Mutations in a minibinder against DNA adenine methylase

An arginine on a loop of the target, DNA adenine methylase from Gammaproteobacteria, reaches into a row of polar and aromatic side chains on the first helix of a 63-residue minibinder. All structures and changes in binding described here are computer predictions, not laboratory measurements.

Target sequence: MKKSRSFLKWAGGKYPLVNEIREYLPRGECLIEPFVGAGSVFLNTDYDEYVLADINSDLINLYNIVKQRTDQVVQDSRELFTDEYNQEPVYYQLRTEFNQSRDPYRRALLFLYLNRHCYNGLCRYNLSGEFNVPFGRYKKPYFPETELYCFAEKAKRATFFCENYEQTMMKGRKRSRCFIAILLMHLCQQRLILRLIIPIASTSTISNGWHYWLKMSLKVLVCRY

Starting binder: RERIFDIPLPSDLTDDEVALVYSAAYDYAERNGLSKGVKLTFRFHFDDGKILTLSDKGHSIED

Folding the sequences together gives this model.
């Protein structure tokens, strides 16, 4: 089946699994995603209403701004996707500006810029909460204009929350026809069993083969100064 | 100052999988106090002989 792409690059996202996920999703009026990520499931399903959450406040901020101010975001972001802005010193200047800015709109523009200009679309922060992914060195980062408009149109059916998954799952318990999708991200997709689709009740069990794999890898780590 | 981690990886991992390993390794090092006052650098040794070096200030690949 044809898949719709997110406007974000999202390492370990659900896009490769979306056709399989749709096989497990029941029909219904509302889908709740406690870990929306790049929105691949949202974009590739057809529910009347979506409740979409993530703990990443920059992600949710961007989604709300794209939904509410689509044309402005596209217009303002276009300049950031020119060759002038695809230079290593400029990247690190804008990464610093992102980490220092408290303006939600400017942070949203820069989050989109960083997503396409950083190494592999990785979204990671250090313990101080600063985005710290290095410059990606792509020849021509893709400006996702079509995907931004597609997301904004479908986002008319969506409400976004920055919250932990427990709060989001409580919203599902209050509705008789909502389904909760929990997709576990893993380091190697083959090593996680996809735990999908709890028609009413949610499960708090999240299998994290990622942590197990990390522990195994670090046992052989050689540390030098 | 710099702390270097040498991590062996299979060469059949996708670019996304490698990026996720980097993110998890960085998180683990930070949670265990290995980042205080030092730059963290990760060198991934693939079984095809390639070496990927990653830090928060750049990346490079060598054969």
């Amino acid at each position: 089946m044809k898949k719709s792409r997110s406007f974000l690059k999202w390492a370990g996202g659900k896009y490769p699994l979306v056709n399989e996920i749709r096989e497990y999703l029941p029909r219904g009026e509302c889908l709740i995603e406690p870990f929306v990520g790049a929105g691949s499931v949202f974009l590739n399903t057809d529910y009347d209403e979506y409740v979409l959450a993530d703990i990443n406040s920059d992600l949710i901020n961007l989604y709300n701004i794209v939904k509410q101010r689509t044309d402005q975001v596209v217009q303002d972001s276009r300049e950031l996707f020119t060759d002038e802005y695809n230079q290593e010193p400029v990247y690190y200047q804008l990464r610093t500006e992102f980490n220092q800015s408290r303006d939600p709109y400017r942070r949203a523009l820069l989050f989109l810029y960083l997503n396409r200009h950083c190494y592999n679309g990785l979204c990671r922060y250090n313990l101080s909460g600063e985005f710290n992914v290095p410059f990606g060195r792509y020849k021509k980062p893709y400006f996702p204009e079509t995907e931004l408009y597609c997301f904004a149109e479908k986002a008319k059916r969506a409400t976004f929350f920055c919250e932990n998954y427990e709060q989001t799952m409580m919203k599902g318990r209050k509705r008789s026809r909502c389904f909760i999708a929990i997709l576990l991200m893993h380091l190697c997709q083959q090593r996680l069993i996809l735990r999908l689709i709890i028609p009413i009740a949610s499960t708090s069990t999240i299998s994290n083969g990622w942590h197990y794999w990390l522990k195994m890898s670090l046992k052989v780590l050689v540390c030098r100064y | 100052r710099e702390r270097i981690f040498d991590i062996p990886l299979p060469s059949d991992l996708t670019d996304d999988e490698v990026a996720l390993v980097y993110s998890a390794a960085y998180d683990y090092a930070e949670r265990n106090g290995l980042s205080k006052g030092v730059k963290l650098t990760f060198r991934f040794h693939f079984d095809d002989g390639k070496i990927l070096t990653l830090s928060d200030k750049g990346h490079s690949i060598e054969d």

That arginine, R124, initially meets binder S23, Y26, D27 and E30. Earlier turns of the helix lie against target A11, N120 and L122, while binder residues 54 to 59 reach target Y92, Y119 and R137. Each round mutates the current lead, the best design so far.

Round 1 makes K57M in a binder loop, where the lysine hydrogen-bonds through its backbone to target Y92 and sits near the like charge of R95. Set against the starting design, the variant is indistinguishable in predicted binding and is not kept. Methionine retains the bond and packs against Y92, but binder H59 trades its packing on target G136 and R137 for a hydrogen bond, which may offset the gain.

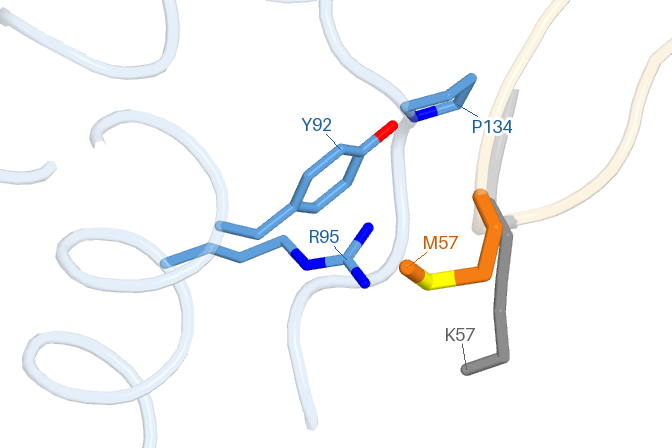
K57M beside target Y92, R95 and P134, with the old side chain gray, the new one orange and target residues blue. These views use one predicted model apiece and draw its polar contacts as dashes; only those that persist from model to model count as bonds in the text.

Round 2 makes Y22M, replacing a helix tyrosine that rests on target L122. The prediction is a large regression from the current lead. The variant cannot be placed reliably on the target, suggesting that a flexible chain is a poor substitute for a broad, rigid ring here.

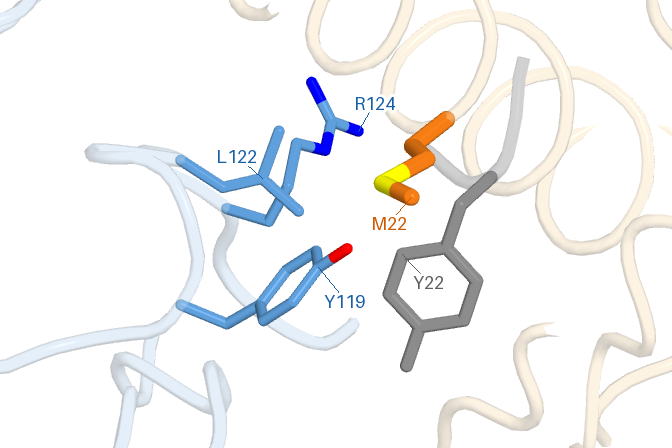
Y22M beside target Y119, L122 and R124.

Round 3 pairs L54I and H59F in the third and fourth strands. Both original residues touch target Y119, and the histidine also contacts G136 and R137 and hydrogen-bonds to the F135 backbone. The pair shifts predicted binding favorably and is carried forward. I54 additionally reaches target P134, while F59 keeps the histidine's packing and exchanges the F135 bond for one from its own backbone to R137. Better nonpolar coverage probably helps, though neither mutation can be credited alone.

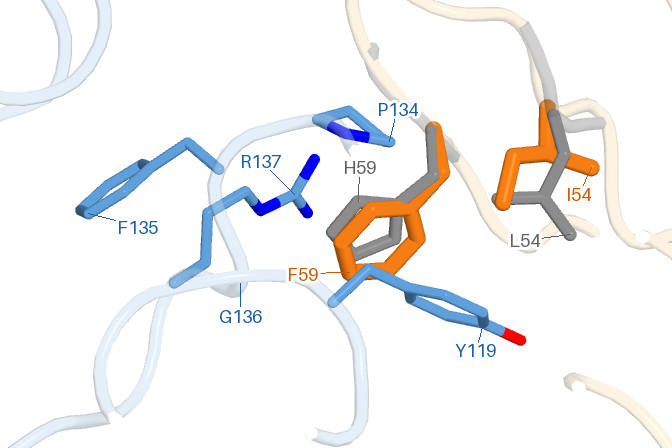
L54I and H59F beside target Y119, P134, G136 and R137.

Round 4 applies K57M to this new lead, whose lysine still has its backbone bond to target Y92. The mutation seems to help modelled binding and is retained. Methionine again packs against Y92, and the binder shifts, bringing its F5 onto target I206 and its I7 and A25 onto target W210. Given round 1, the benefit apparently depends on the surrounding sequence and the new pose.

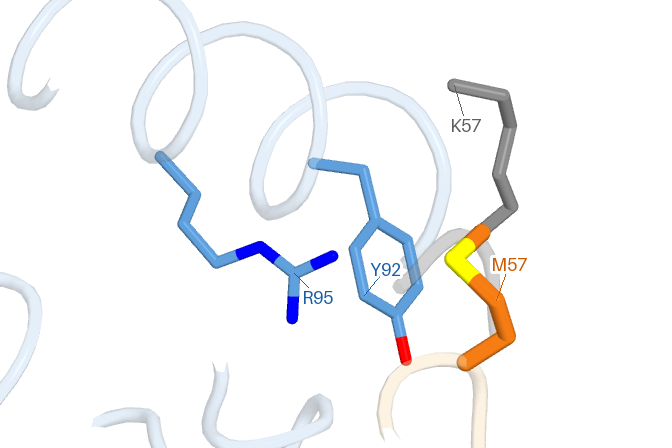
K57M beside target Y92 and R95.

Round 5 combines A24R and E30L on the helix. The alanine grazes target W213, L214 and S217; the glutamate forms a salt bridge with target R124, touches N126 and L127, and hydrogen-bonds to the L127 backbone. This binder is predicted to bind far more weakly than the current lead. No dependable pose emerges. Arginine may crowd a tight space, and leucine cannot make the glutamate's polar bonds.

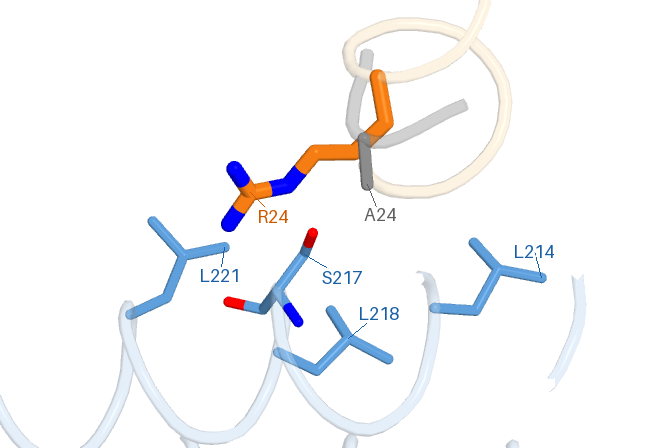
A24R beside target L214, S217, L218 and L221.

Round 6 makes S60E at a fourth-strand serine with no consistent target contact. The computed change in binding is essentially none, and the lead stands. Glutamate forms a salt bridge with target R137, but binder A25 and F42 leave target W210, possibly cancelling the benefit.

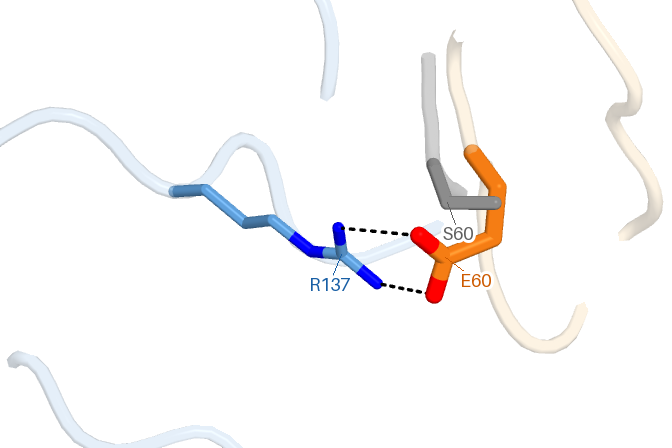
S60E beside target R137.

Round 7 introduces Y28Q, F42Y and F59Y. The helix tyrosine lies against target G209, W210 and W213, second-strand F42 against target W210, and F59 against target Y119, G136 and R137. Compared with the current lead, the variant is far inferior in predicted binding, and its position is uncertain. Removing a ring beside the tryptophans is a plausible cause, although either added hydroxyl could contribute.

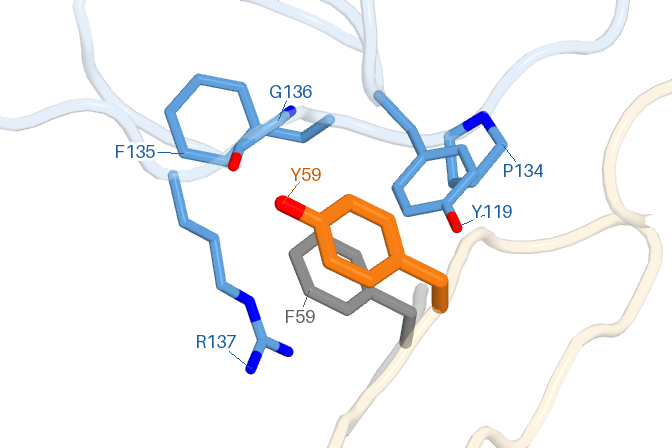
F59Y beside target Y119 and residues P134 to R137.

Round 8 brings together E17L, D27G and F59W. On the helix, E17 touches target L192 and D27 pairs with the charge of target R124; F59 occupies the patch at target Y119. The result is a steep predicted regression, with no trustworthy pose to inspect. Glycine may destabilize the helix, or tryptophan may be too bulky at position 59.

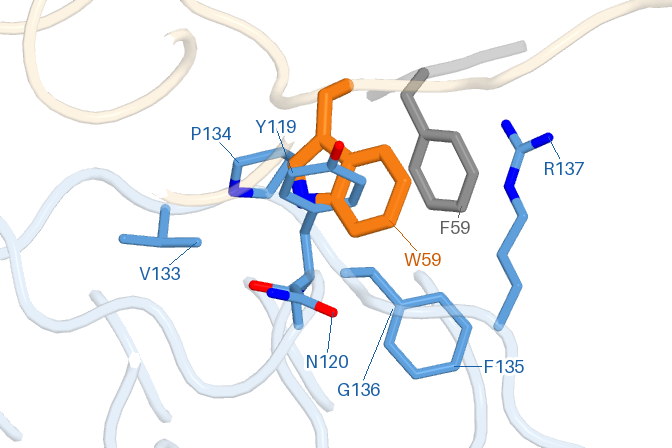
F59W beside target Y119, N120 and residues V133 to R137.

Round 9 makes L13W in a loop, along with E17Q and F42I. The original residues contact target R195, L192 and W210, respectively. Placed in the current lead, these mutations shift modelled binding very unfavorably. None of the new side chains holds a steady contact, and the binder moves, breaking the salt bridge from its D12 to target R195. The altered shapes seem to fit these target helices poorly, but their effects cannot be separated.

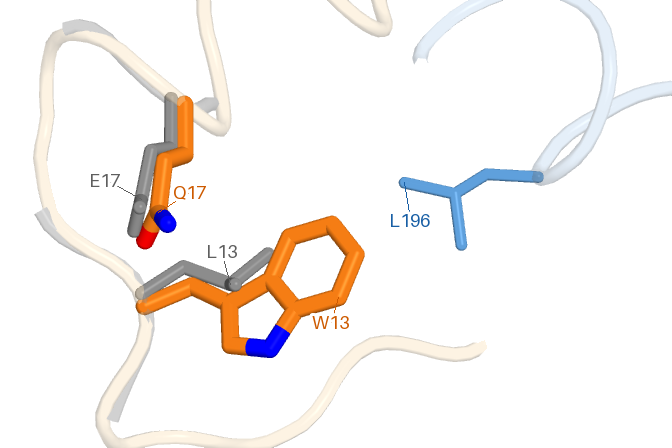
L13W and E17Q with target L196.

Round 10 tests D15K, A19V and K39R. Early in the helix, the D15 backbone bonds to target N120 and A19 nestles against target N120 and L122; second-strand K39 has no regular partner. The set seems to hurt predicted binding. K15 only brushes N120, R39 stays free, and V19 adds contacts with target A11 and Y119. Binder D16 and S23 lose their hydrogen bonds to target N120 and R124, so the larger valine may be wedging the helix away.

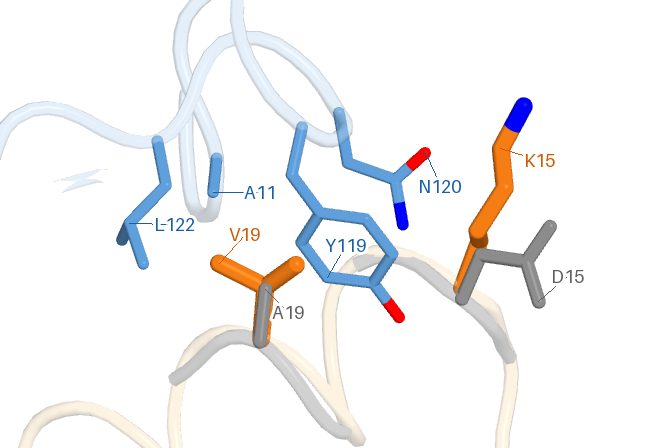
D15K and A19V beside target A11, Y119, N120 and L122.

Round 11 evaluates L20M at a helix leucine touching target A11. This binder is expected to bind about as strongly as the current lead, which stays. Methionine meets target G12 instead, and the pose shifts, shedding contacts with target R195, I206 and W210. The position appears to accept either nonpolar chain.

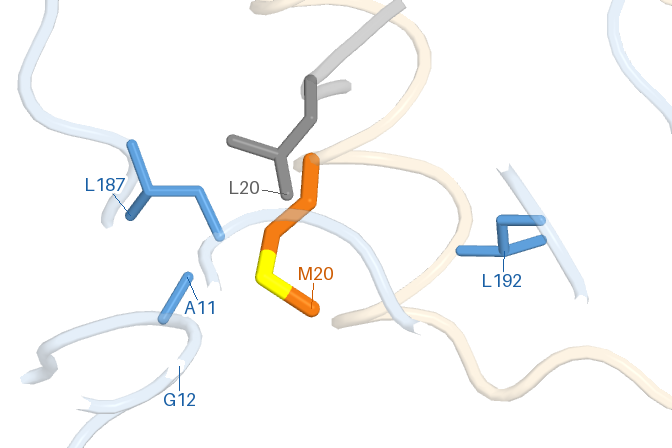
L20M beside target A11, G12, L187 and L192.

Round 12 combines F5A, D16E and A19D. First-strand F5 rests on target I206 and W210, D16 touches target A11 and bonds to N120, and A19 abuts target N120 and L122. Computed binding shows a large decrease. A5 loses contact, E16 bonds to the target G12 backbone, and D19 bonds to target N120 but leaves L122. New hydrogen bonds in the shifted pose apparently fail to repay the lost nonpolar packing.

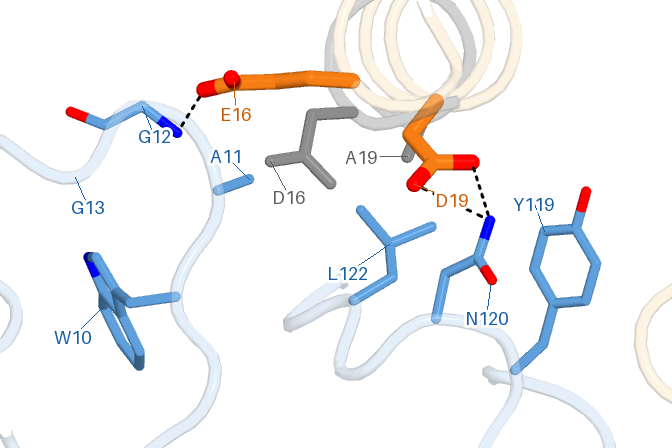
D16E and A19D beside target A11, G12, N120 and L122.

Round 13 makes Y22K, E30D and F59P, altering the binder's contacts with target L122, the R124 to L127 loop and the Y119 patch, respectively. Set against the current lead, the variant is far inferior in modelled binding and has no well-defined placement. Two aromatic rings are gone, the acid is shorter, and proline can disrupt a strand; any of these could be responsible.

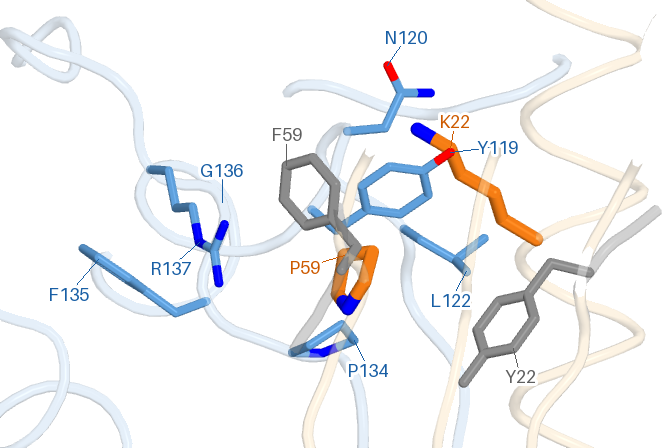
Y22K and F59P beside target Y119, L122, P134 and R137.

Round 14 pairs R1M, at the binder's amino terminus, with S60E. Neither original residue steadily engages the target. The prediction is no appreciable change from the current lead, so the pair is set aside. M1 remains free and E60 again pairs with target R137, while a shift in pose costs contacts with target L192, R195 and I206, perhaps balancing the gain.

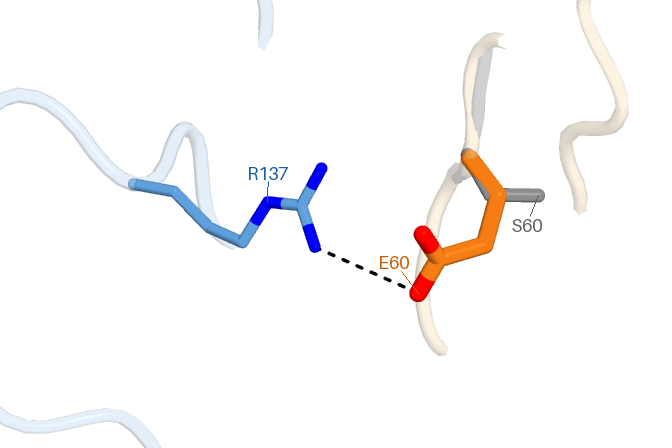
S60E with target R137.

Round 15 introduces D6R, Y22W and S60E. First-strand D6 skims target S202, Y22 rests on target L122, and S60 has no stable partner. Together they shift predicted binding favorably, and all are carried forward. R6 makes no lasting contact, E60 bridges to target R137, and W22 spreads across target L122, R124, V133 and P134. Since S60E was neutral earlier, the larger ring is the likeliest contributor, though no variant isolates it.

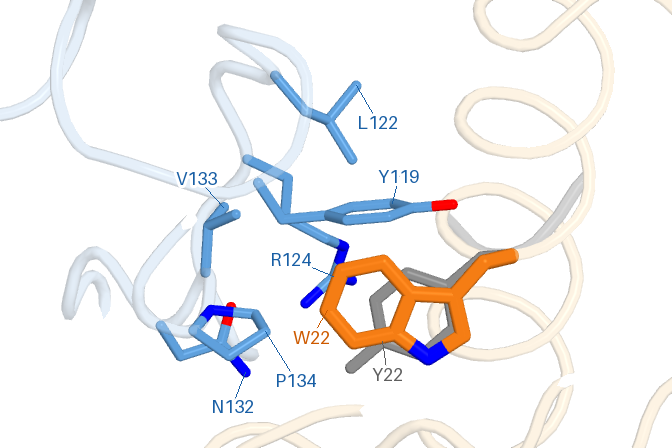
Y22W beside target L122, R124, V133 and P134.

Round 16 makes D27T, replacing the helix aspartate that forms a salt bridge with target R124. The mutation seems not to matter for predicted binding, and aspartate stays. Threonine hydrogen-bonds to R124, and binder W22 gains contact with target Y119. A neutral polar partner for the arginine appears sufficient here.

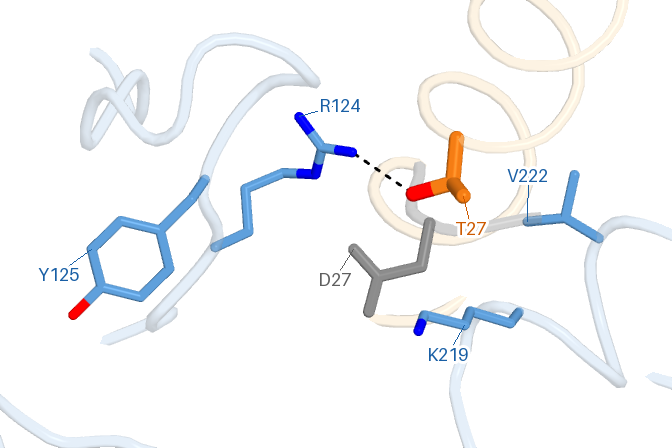
D27T beside target R124, Y125, K219 and V222.

Round 17 evaluates E30A with F59Y. In the current lead, E30 touches target N126 and L127 and bonds to the L127 backbone, while F59 covers target Y119, G136 and R137. This binder is predicted to bind far more weakly. A30 keeps only its packing against L127, whereas Y59 preserves the ring's contacts and adds a bond to the G136 backbone. The pose shifts, and binder S23 loses its bond to target R124. Losing the glutamate's hold on the loop may explain the drop, but the tyrosine cannot be excluded.

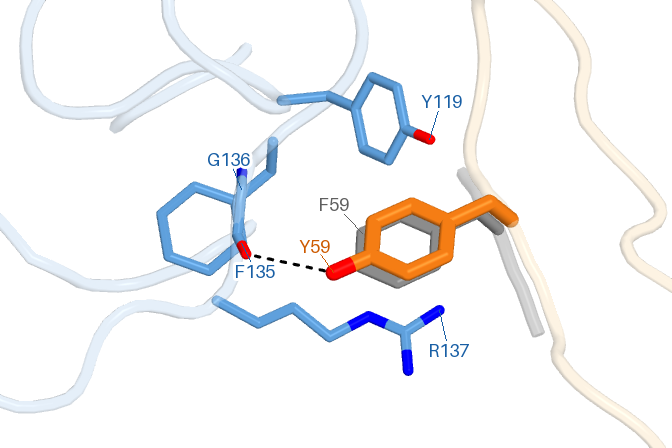
F59Y beside target Y119, F135, G136 and R137.

The best design overall is the round 15 lead, which carries D6R, Y22W, L54I, K57M, H59F and S60E. Its predicted binding is far better than that of the starting design, and its interface is modelled with confidence.

Final binder: RERIFRIPLPSDLTDDEVALVWSAAYDYAERNGLSKGVKLTFRFHFDDGKILTISDMGFEIED

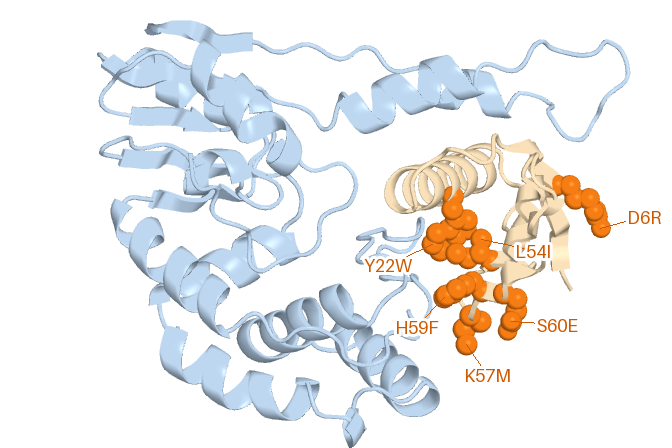
The final complex, with the target pale blue, the binder pale orange and side chains that differ from the start as orange spheres.

The predictions favor a binder with a large aromatic residue at position 22, spanning target L122 and P134, and nonpolar side chains at 54 and 59 around target Y119. With isoleucine and phenylalanine there, they also favor methionine at 57 against target Y92. The preferred helix keeps small residues at 19 and 24, an aromatic ring at 28 beside target W210 and W213, and polar partners for the target loop: binder D16 for N120, binder S23 and D27 for R124, and binder E30 for the L127 backbone. Support for keeping these helix residues comes mostly from modelled contacts and combined mutations, so their individual importance is uncertain.

Individual salt bridges count for little in these predictions, since adding one at binder position 60 or exchanging one for a hydrogen bond at 27 makes no clear difference. Position 20 tolerates leucine or methionine. The clearest change to avoid is losing the ring at 22. The predictions also disfavor combinations that enlarge 19 or 24, replace E30, put tyrosine, tryptophan or proline at 59, or strip aromatic packing from target W210.